# Nanobody design against a Gluconobacter carph-isopro domain-containing protein

The target is a carph-isopro domain-containing protein from Gluconobacter, possibly one domain of it.

Target sequence: MANNAEEIVEILGGPSKAARLVGVKPPSIMGWRYRGRIPTKRIPQIIEAAKRLDPPVHLEPNDFFQLEDVR

Starting nanobody (VHH), numbered sequentially rather than by an antibody scheme: QVQLVESGGGLVQAGGSLRLSCAASGYSIDGYPMGWFRQAPGKEREGVAAMIVRRGTTLYADSVKGRFTISRDKGKNTVYLQMDSLKPEDTATYYCAAIQVSYGGEKDIQWGQGTQVTVSS

Predicted structure:
């Protein structure tokens, strides 16, 4: 079972394509997958990037929820 | 008014099992990430398990992986937490939560009142 960050990276086409599509360096993608956490500031960027896939993918902010984000 | 009502807590011996239920009213659980959180006396509240229903994604804390299973029954608008191989360190008040994440990443959380789980040695 993939963590949520890993699932989202796979939706974007894997680490290399996700980095190009979102406009981040590959180590950023590796960090998200390793920690199982996507920075909340990236939510708008990733939602927009997913629209540029073929076929486009609809993501919503709720798709980015992570257990450690709730206190 | 959204309401979440937990049930199924109690006293159980180590190695035993319990199933928690969270019945939701006032909205459909399919619209939100649903989660279970717990808090022991003197500790911070921590995430236990969650379901991102839109994607079918389940999330678990490392401390409960392989022992706890989150599930849902859409017909009953209810989320469950099956807790197996319980340990004394699982003793806590368990809370159900419905979560909404905003575009800016802020979270709006509806909490249940909690149900007590006590695991004896």
């Amino acid at each position: 079972m993939a963590n949520n960050a890993e699932e989202i990276v796979e939706i974007l086409g894997g680490p290399s394509k996700a980095a190009r599509l979102v406009g981040v360096k590959p180590p950023s993608i590796m960090g998200w997958r390793y920690r199982g956490r996507i920075p909340t500031k990236r939510i708008p960027q990733i939602i927009e990037a997913a629209k540029r896939l073929d076929p486009p993918v609809h993501l919503e902010p709720n798709d980015f929820f992570q257990l450690e984000d709730v206190r | 008014q959204v309401q979440l009502v937990e049930s199924g807590g109690g006293l159980v011996q180590a190695g035993g099992s319990l199933r928690l239920s969270c019945a939701a009213s006032g909205y459909s659980i399919d619209g939100y990430p649903m989660g279970w959180f717990r808090q022991a006396p003197g500790k911070e509240r921590e995430g236990v398990a969650a379901m991102i229903v839109r994607r079918g994604t389940t999330l678990y804390a490392d401390s409960v992986k392989g022992r706890f299973t989150i599930s849902r029954d859409k017909g009953k608008n209810t989320v469950y937490l099956q807790m197996d191989s319980l340990k004394p360190e699982d003793t806590a008040t368990y809370y159900c939560a419905a979560i909404q994440v905003s575009y800016g990443g802020e979270k709006d959380i509806q909490w249940g009142q909690g149900t007590q789980v006590t695991v004896s040695s």

All structures and effects on binding are computed estimates, and none has been tested experimentally.

## CDR1 and CDR2 near target Asn62 and Asp63

The first design carries Tyr32Phe in CDR1, where the tyrosine only grazes target Asn62. Predicted affinity is essentially unchanged, so the starting nanobody remains the template, the best design so far and the one that receives the next mutations. Phenylalanine makes the same marginal contact, suggesting that the tyrosine hydroxyl contributes little.

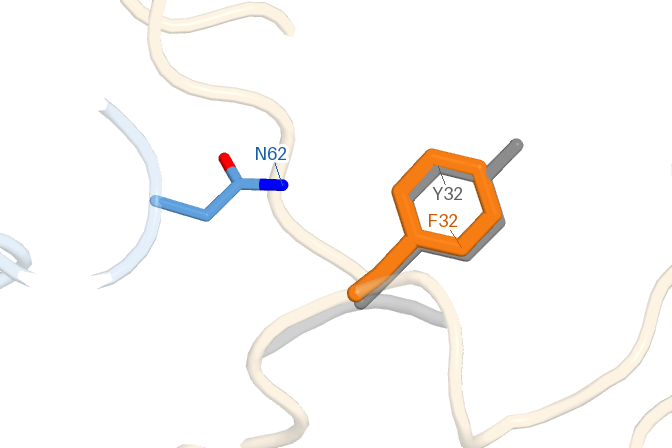
Tyr32Phe beside target Asn62, with the old side chain in gray, the new one in orange and the target in blue. Only one of the repeated predictions is pictured each time, with dashes for its possible hydrogen bonds; only those that persist from model to model count as bonds in the text.

The next design pairs Tyr32Asn with Arg55Ile. Tyr32 lies at the edge of target Asn62, while Arg55 in CDR2 forms a salt bridge with target Asp63 and a hydrogen bond to the backbone of target His58. The pair is predicted to be tolerated, without a gain, and is not kept. Asn32 now hydrogen-bonds to target Asn62, and Ile55 rests against target Ile11 and Asp63, while binder Thr57 loses its hydrogen bond to target Glu7. The new contacts may roughly offset the lost polar ones.

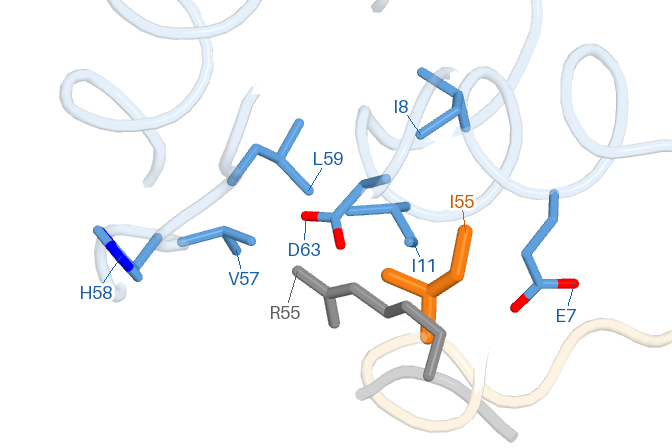
Arg55Ile among target residues including Glu7, Ile11, His58 and Asp63.

Pro33Val replaces a CDR1 proline that lies against target Asn62 and Phe65. Predicted affinity increases, and this design becomes the template. Valine keeps both contacts. Elsewhere, binder Ile52 reaches target Asn62 and binder Arg45 gains a hydrogen bond to the backbone of target Arg71, while binder Arg54 loses one to the backbone of target His58. A small branched side chain may fit the aromatic ring better, or removing proline's backbone constraint may let the loop settle differently.

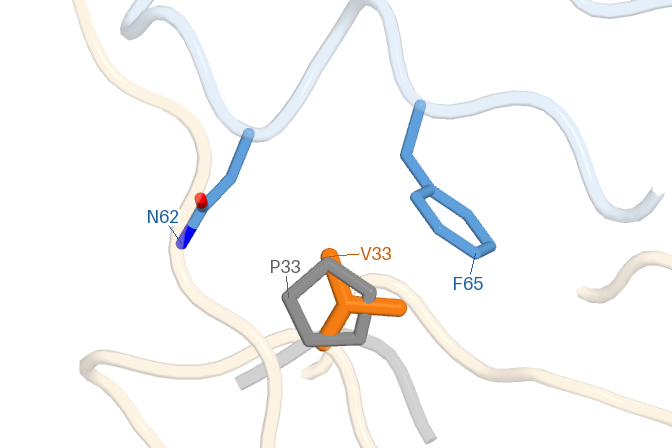
Pro33Val with target Asn62 and Phe65.

Tyr32Phe is then combined with Val33Ile, changing the residue that skims target Asn62 and its neighbor, which contacts both Asn62 and Phe65. By the model, binding is about as likely as before, and the template stays. Both residues keep their partners, although binder Ala50 loses contact with target Phe65. Position 33 appears to have room for one more carbon, with no evident benefit.

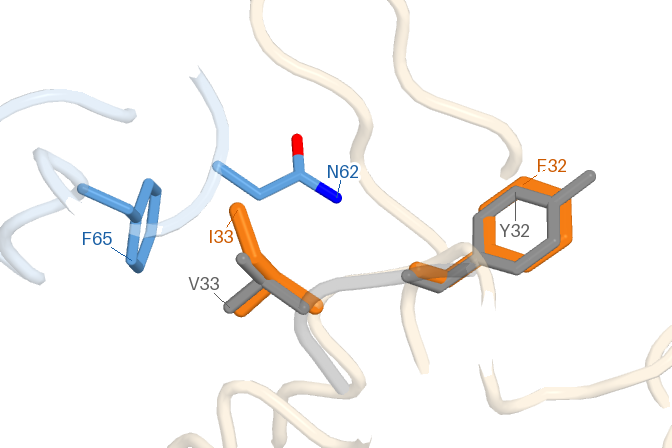
Val33Ile and Tyr32Phe with target Asn62 and Phe65.

## CDR3 at target Val70 and CDR2 at target Glu60

Ile109Asp puts a carboxylate in CDR3 where isoleucine contacts target Val70. The mutation is computed to be strongly unfavorable and is discarded. The model finds no reliable binding arrangement, so new contacts cannot be assigned. In the starting complex, Ile109 and the framework residues Phe37 and Trp111 all meet this target valine. A charge in such a nonpolar cluster would probably have to shed water without gaining a partner.

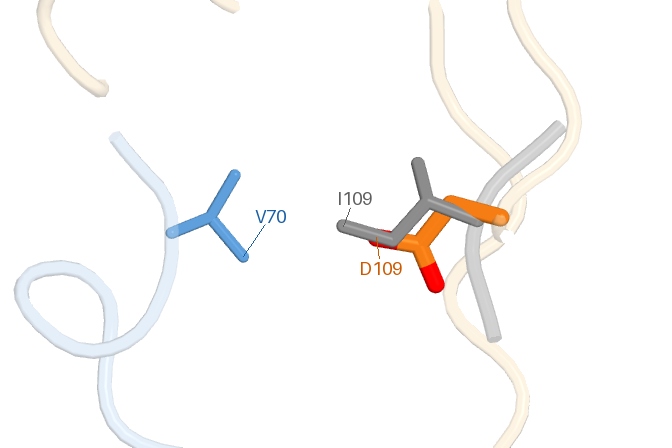
Ile109Asp laid onto the template's pose, beside target Val70.

In CDR2, Arg54Tyr replaces an arginine that forms salt bridges with target Glu60 and Asp63. The change is predicted to be neutral, and the template keeps its arginine. Tyrosine lies against target His58, Glu60 and Asp63 and hydrogen-bonds to the last of these. Ring packing and a hydroxyl seem able to stand in for the charge pairing on this acidic patch.

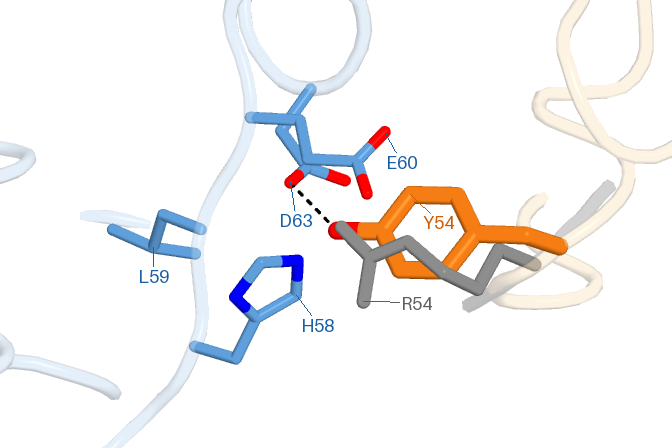
Arg54Tyr with target His58, Leu59, Glu60 and Asp63.

## CDR1 and CDR3 around target Phe65

Val33Phe introduces an aromatic ring where valine meets target Asn62 and Phe65. Predicted affinity decreases sharply, and Val33 stays. The complex is too uncertain for its contacts to be read. Since proline, valine and isoleucine all fit here, the likeliest explanation is that phenylalanine is too bulky, even though it is also nonpolar.

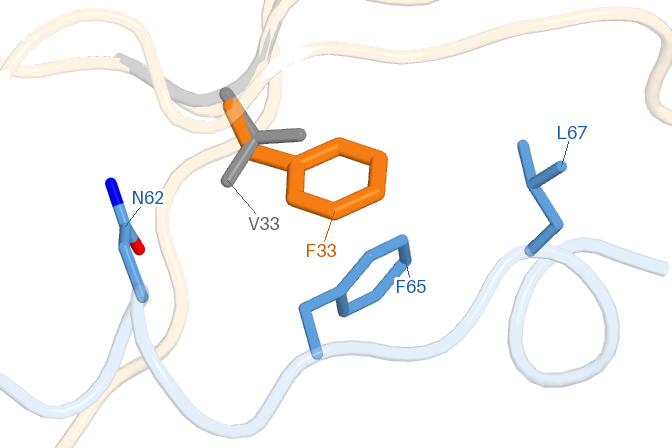
Val33Phe with target Asn62, Phe65 and Leu67.

Ile99Gly and Val101Asp change CDR3 together. Ile99 contacts target Phe65, while Val101 touches target Pro61, Asn62 and Phe65 and hydrogen-bonds to that asparagine through its own backbone. The design is predicted to be severely damaging and is dropped. It yields no dependable pose. Glycine removes a side chain from the target's aromatic ring and aspartate brings a charge beside it, so either mutation, or both, could be responsible.

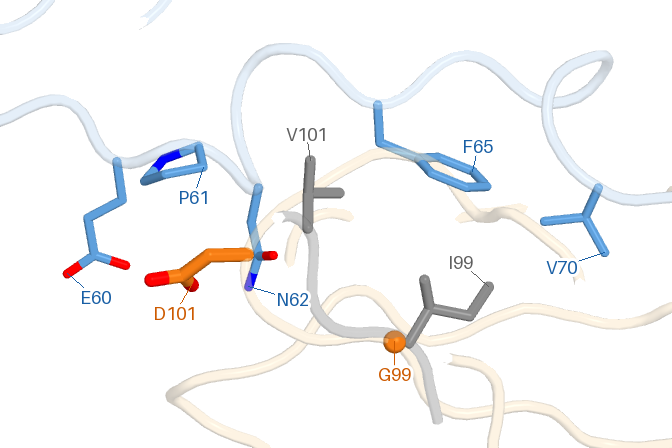
Val101Asp and Ile99Gly laid onto the template's pose, near target Pro61, Asn62 and Phe65.

Val33Trp exchanges the valine against target Asn62 and Phe65 for an indole ring. This nanobody is far less likely to bind, by the model, and the template is unchanged. It cannot be placed on the target with confidence. As with phenylalanine, the result suggests a size limit at position 33.

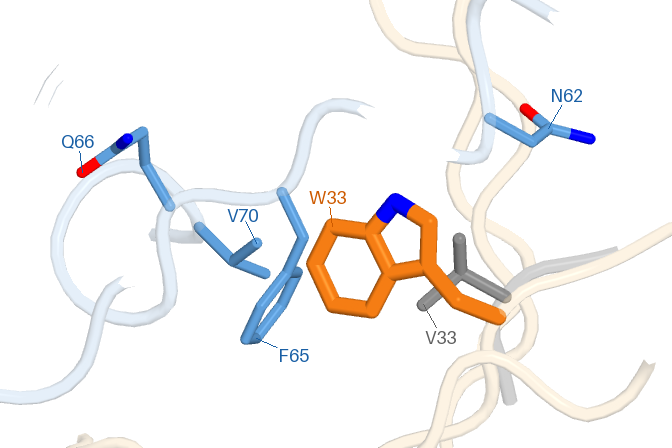
Val33Trp with target Asn62, Phe65, Gln66 and Val70.

## The target surface from Pro44 to Asp69

Ser102Asp and Lys107Arg both lie in CDR3. Ser102 only brushes target Ile43 and Pro61, whereas Lys107 forms a salt bridge with target Asp69. Predicted affinity holds level, and the pair is not adopted. Asp102 remains as peripheral as the serine. Arg107 still lies against target Asp69, with a hydrogen bond to its backbone in place of the salt bridge, which may be an even exchange.

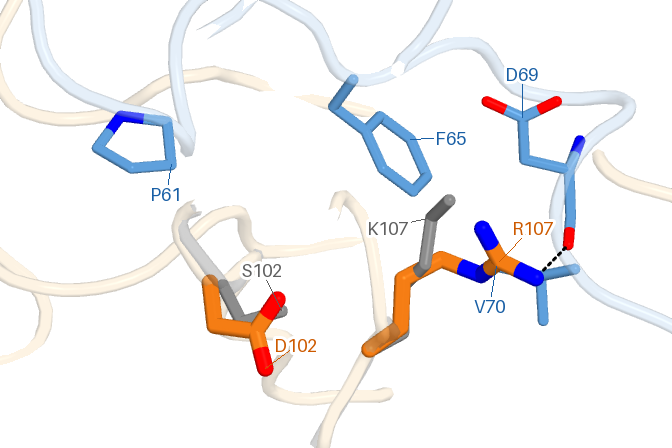
Lys107Arg and Ser102Asp with target Pro61, Phe65, Asp69 and Val70.

Lys107Asn puts a shorter, neutral side chain in place of the lysine paired with target Asp69. It is computed to be unfavorable, and the template stands. Asparagine hardly reaches the aspartate, although binder Tyr103 gains a contact with target Ile43. The mutation probably gives up lysine's packing and salt bridge without supplying enough in return.

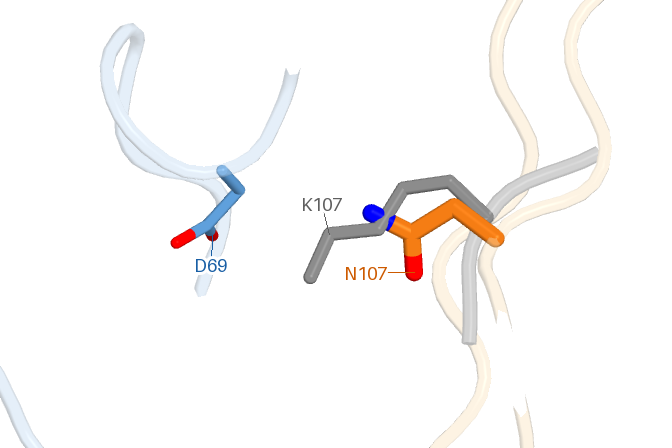
Lys107Asn beside target Asp69.

Val33Tyr with Val101Ala alters two valines that share target Asn62 and Phe65, with Val101 also touching target Pro61. A large decrease in predicted affinity follows, so both valines stay. No trustworthy complex emerges. Tyrosine may crowd position 33 as the other aromatics seem to, and alanine may leave a gap, but their effects cannot be separated.

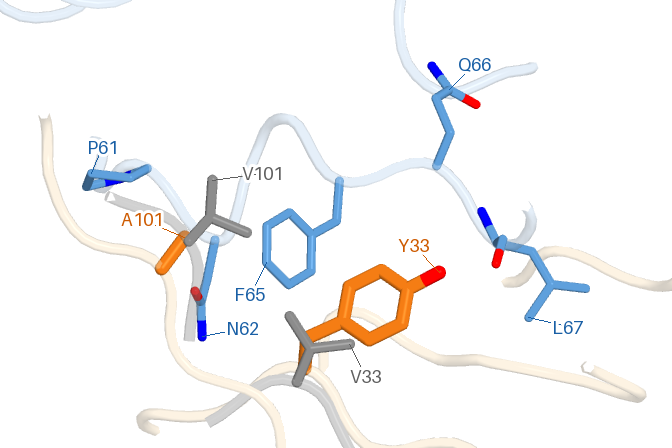
Val101Ala and Val33Tyr near target Pro61, Asn62 and Phe65.

Val101Leu lengthens the CDR3 side chain that sits against target Pro61, Asn62 and Phe65. It is predicted to be tolerated but offers no advantage over the template and is not kept. Leucine retains the proline and phenylalanine contacts and the backbone hydrogen bond to target Asn62, though it no longer packs against that residue. Binder Lys107 adds a contact with target Val70 and a hydrogen bond to the backbone of target Asp69. The site seems to accept a slightly larger aliphatic group.

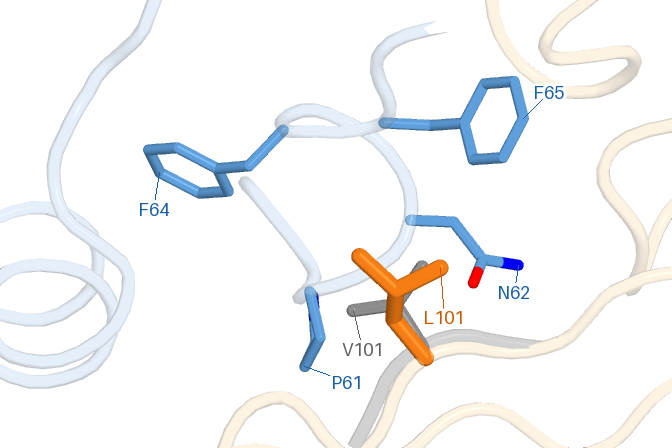
Val101Leu with target Pro61, Asn62, Phe64 and Phe65.

Another design joins Val33Tyr to Tyr103Arg. Val33 contacts target Asn62 and Phe65, and Tyr103 in CDR3 covers the helical target residues Pro44, Ile47 and Pro61. The combination is computed to be highly unfavorable and is set aside. The model cannot settle on a bound arrangement. Arginine may be a poor match for that nonpolar patch, but an aromatic residue at position 33 could explain the result alone.

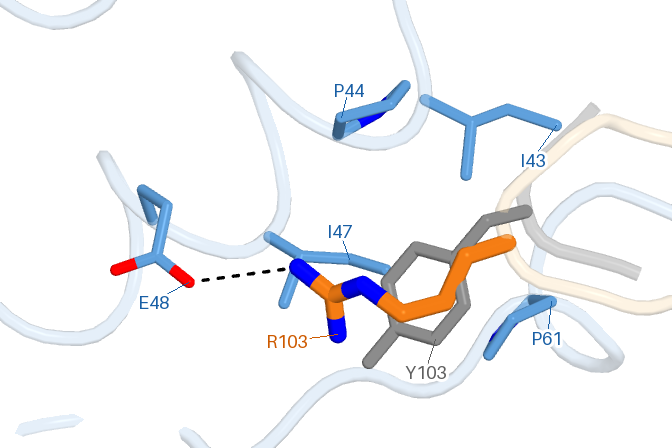
Tyr103Arg with target Ile43, Pro44, Ile47, Glu48 and Pro61.

Ser102Asp is next paired with Lys107Pro, replacing the serine that skims target Ile43 and Pro61 and the lysine salt-bridged to target Asp69. The pair is predicted to be advantageous, and both mutations join Val33 in the template. Asp102 only grazes target Pro61, and Pro107 scarcely meets target Asp69, so the contacts do not explain the gain. Proline may hold CDR3 in a suitable shape, which asparagine would not do. Asp102 gives no gain alongside Arg107, pointing to a role for proline, but proline is not tested without Asp102.

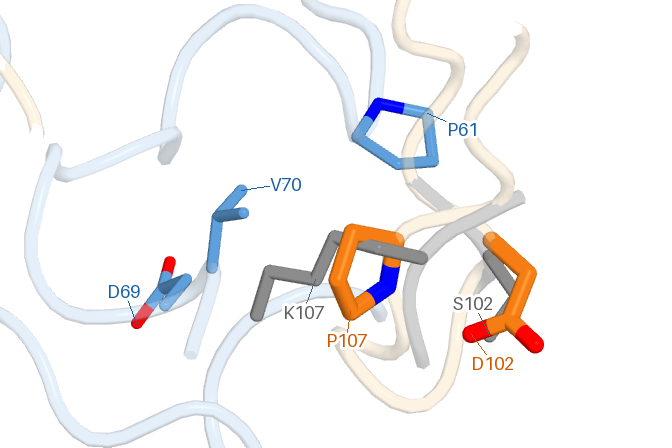
Lys107Pro and Ser102Asp with target Pro61, Asp69 and Val70.

Val101Ile and Pro107Lys change the valine against target Pro61, Asn62 and Phe65 and the proline at the fringe of target Asp69. Predicted affinity decreases, and neither mutation is kept. Ile101 preserves valine's contacts. Lys107 lies against target Asp69 and Val70 without recovering its salt bridge, and binder Arg55 loses its hydrogen bond to the backbone of target His58. Loss of proline's rigidity is a plausible cause, although a poorer fit of isoleucine cannot be excluded.

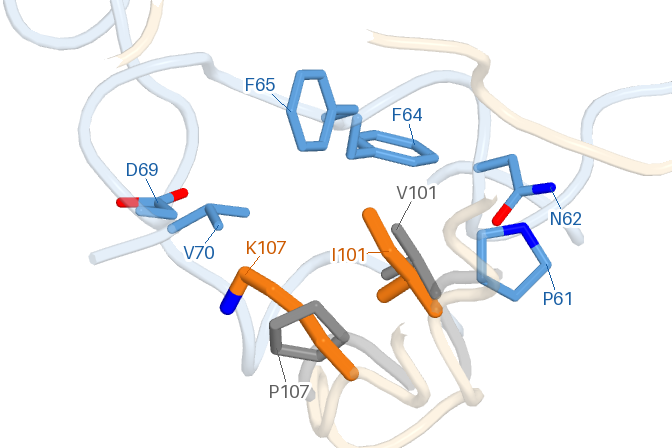
Val101Ile and Pro107Lys near target Pro61, Asn62, Phe65, Asp69 and Val70.

## The whole interface

The best design overall carries Pro33Val, Ser102Asp and Lys107Pro. By the model it is far more likely to bind than the starting nanobody, and its interface is predicted with moderate confidence.

Final sequence: QVQLVESGGGLVQAGGSLRLSCAASGYSIDGYVMGWFRQAPGKEREGVAAMIVRRGTTLYADSVKGRFTISRDKGKNTVYLQMDSLKPEDTATYYCAAIQVDYGGEPDIQWGQGTQVTVSS

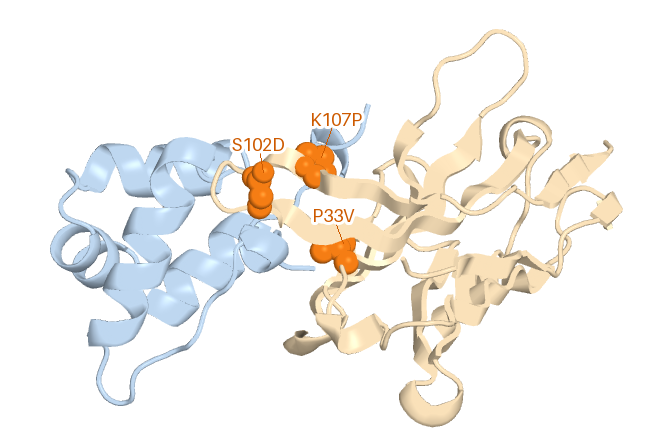
The final complex, with the target in pale blue, the nanobody in pale orange and the side chains that differ from the start as orange spheres.

The predictions favor a compact nonpolar surface around target Phe65, supplied by binder Val33, Ala50, Leu59, Ile99 and Val101. Valine is preferred to proline at position 33, and isoleucine is tolerated there, while position 101 accepts valine or leucine. Binder Phe37, Ile109 and Trp111 form a second nonpolar cluster around target Val70. Binder Tyr103 covers target Pro44, Ile47 and Pro61, although its own contribution is not isolated.

The polar contacts appear more adaptable. Binder Arg54 and Arg55 pair with target Glu60 and Asp63, but designs that trade either charge for other contacts fare about as well in the model. Binder position 32 also tolerates change. In CDR3, the predictions favor Pro107 together with Asp102 over the original serine and salt-bridging lysine.

The predictions argue against aromatic residues at binder position 33, aspartate at 109, asparagine at 107, and the combination of glycine at 99 with aspartate at 101. Above all, they favor keeping closely fitting, uncharged side chains against target Phe65 and Val70.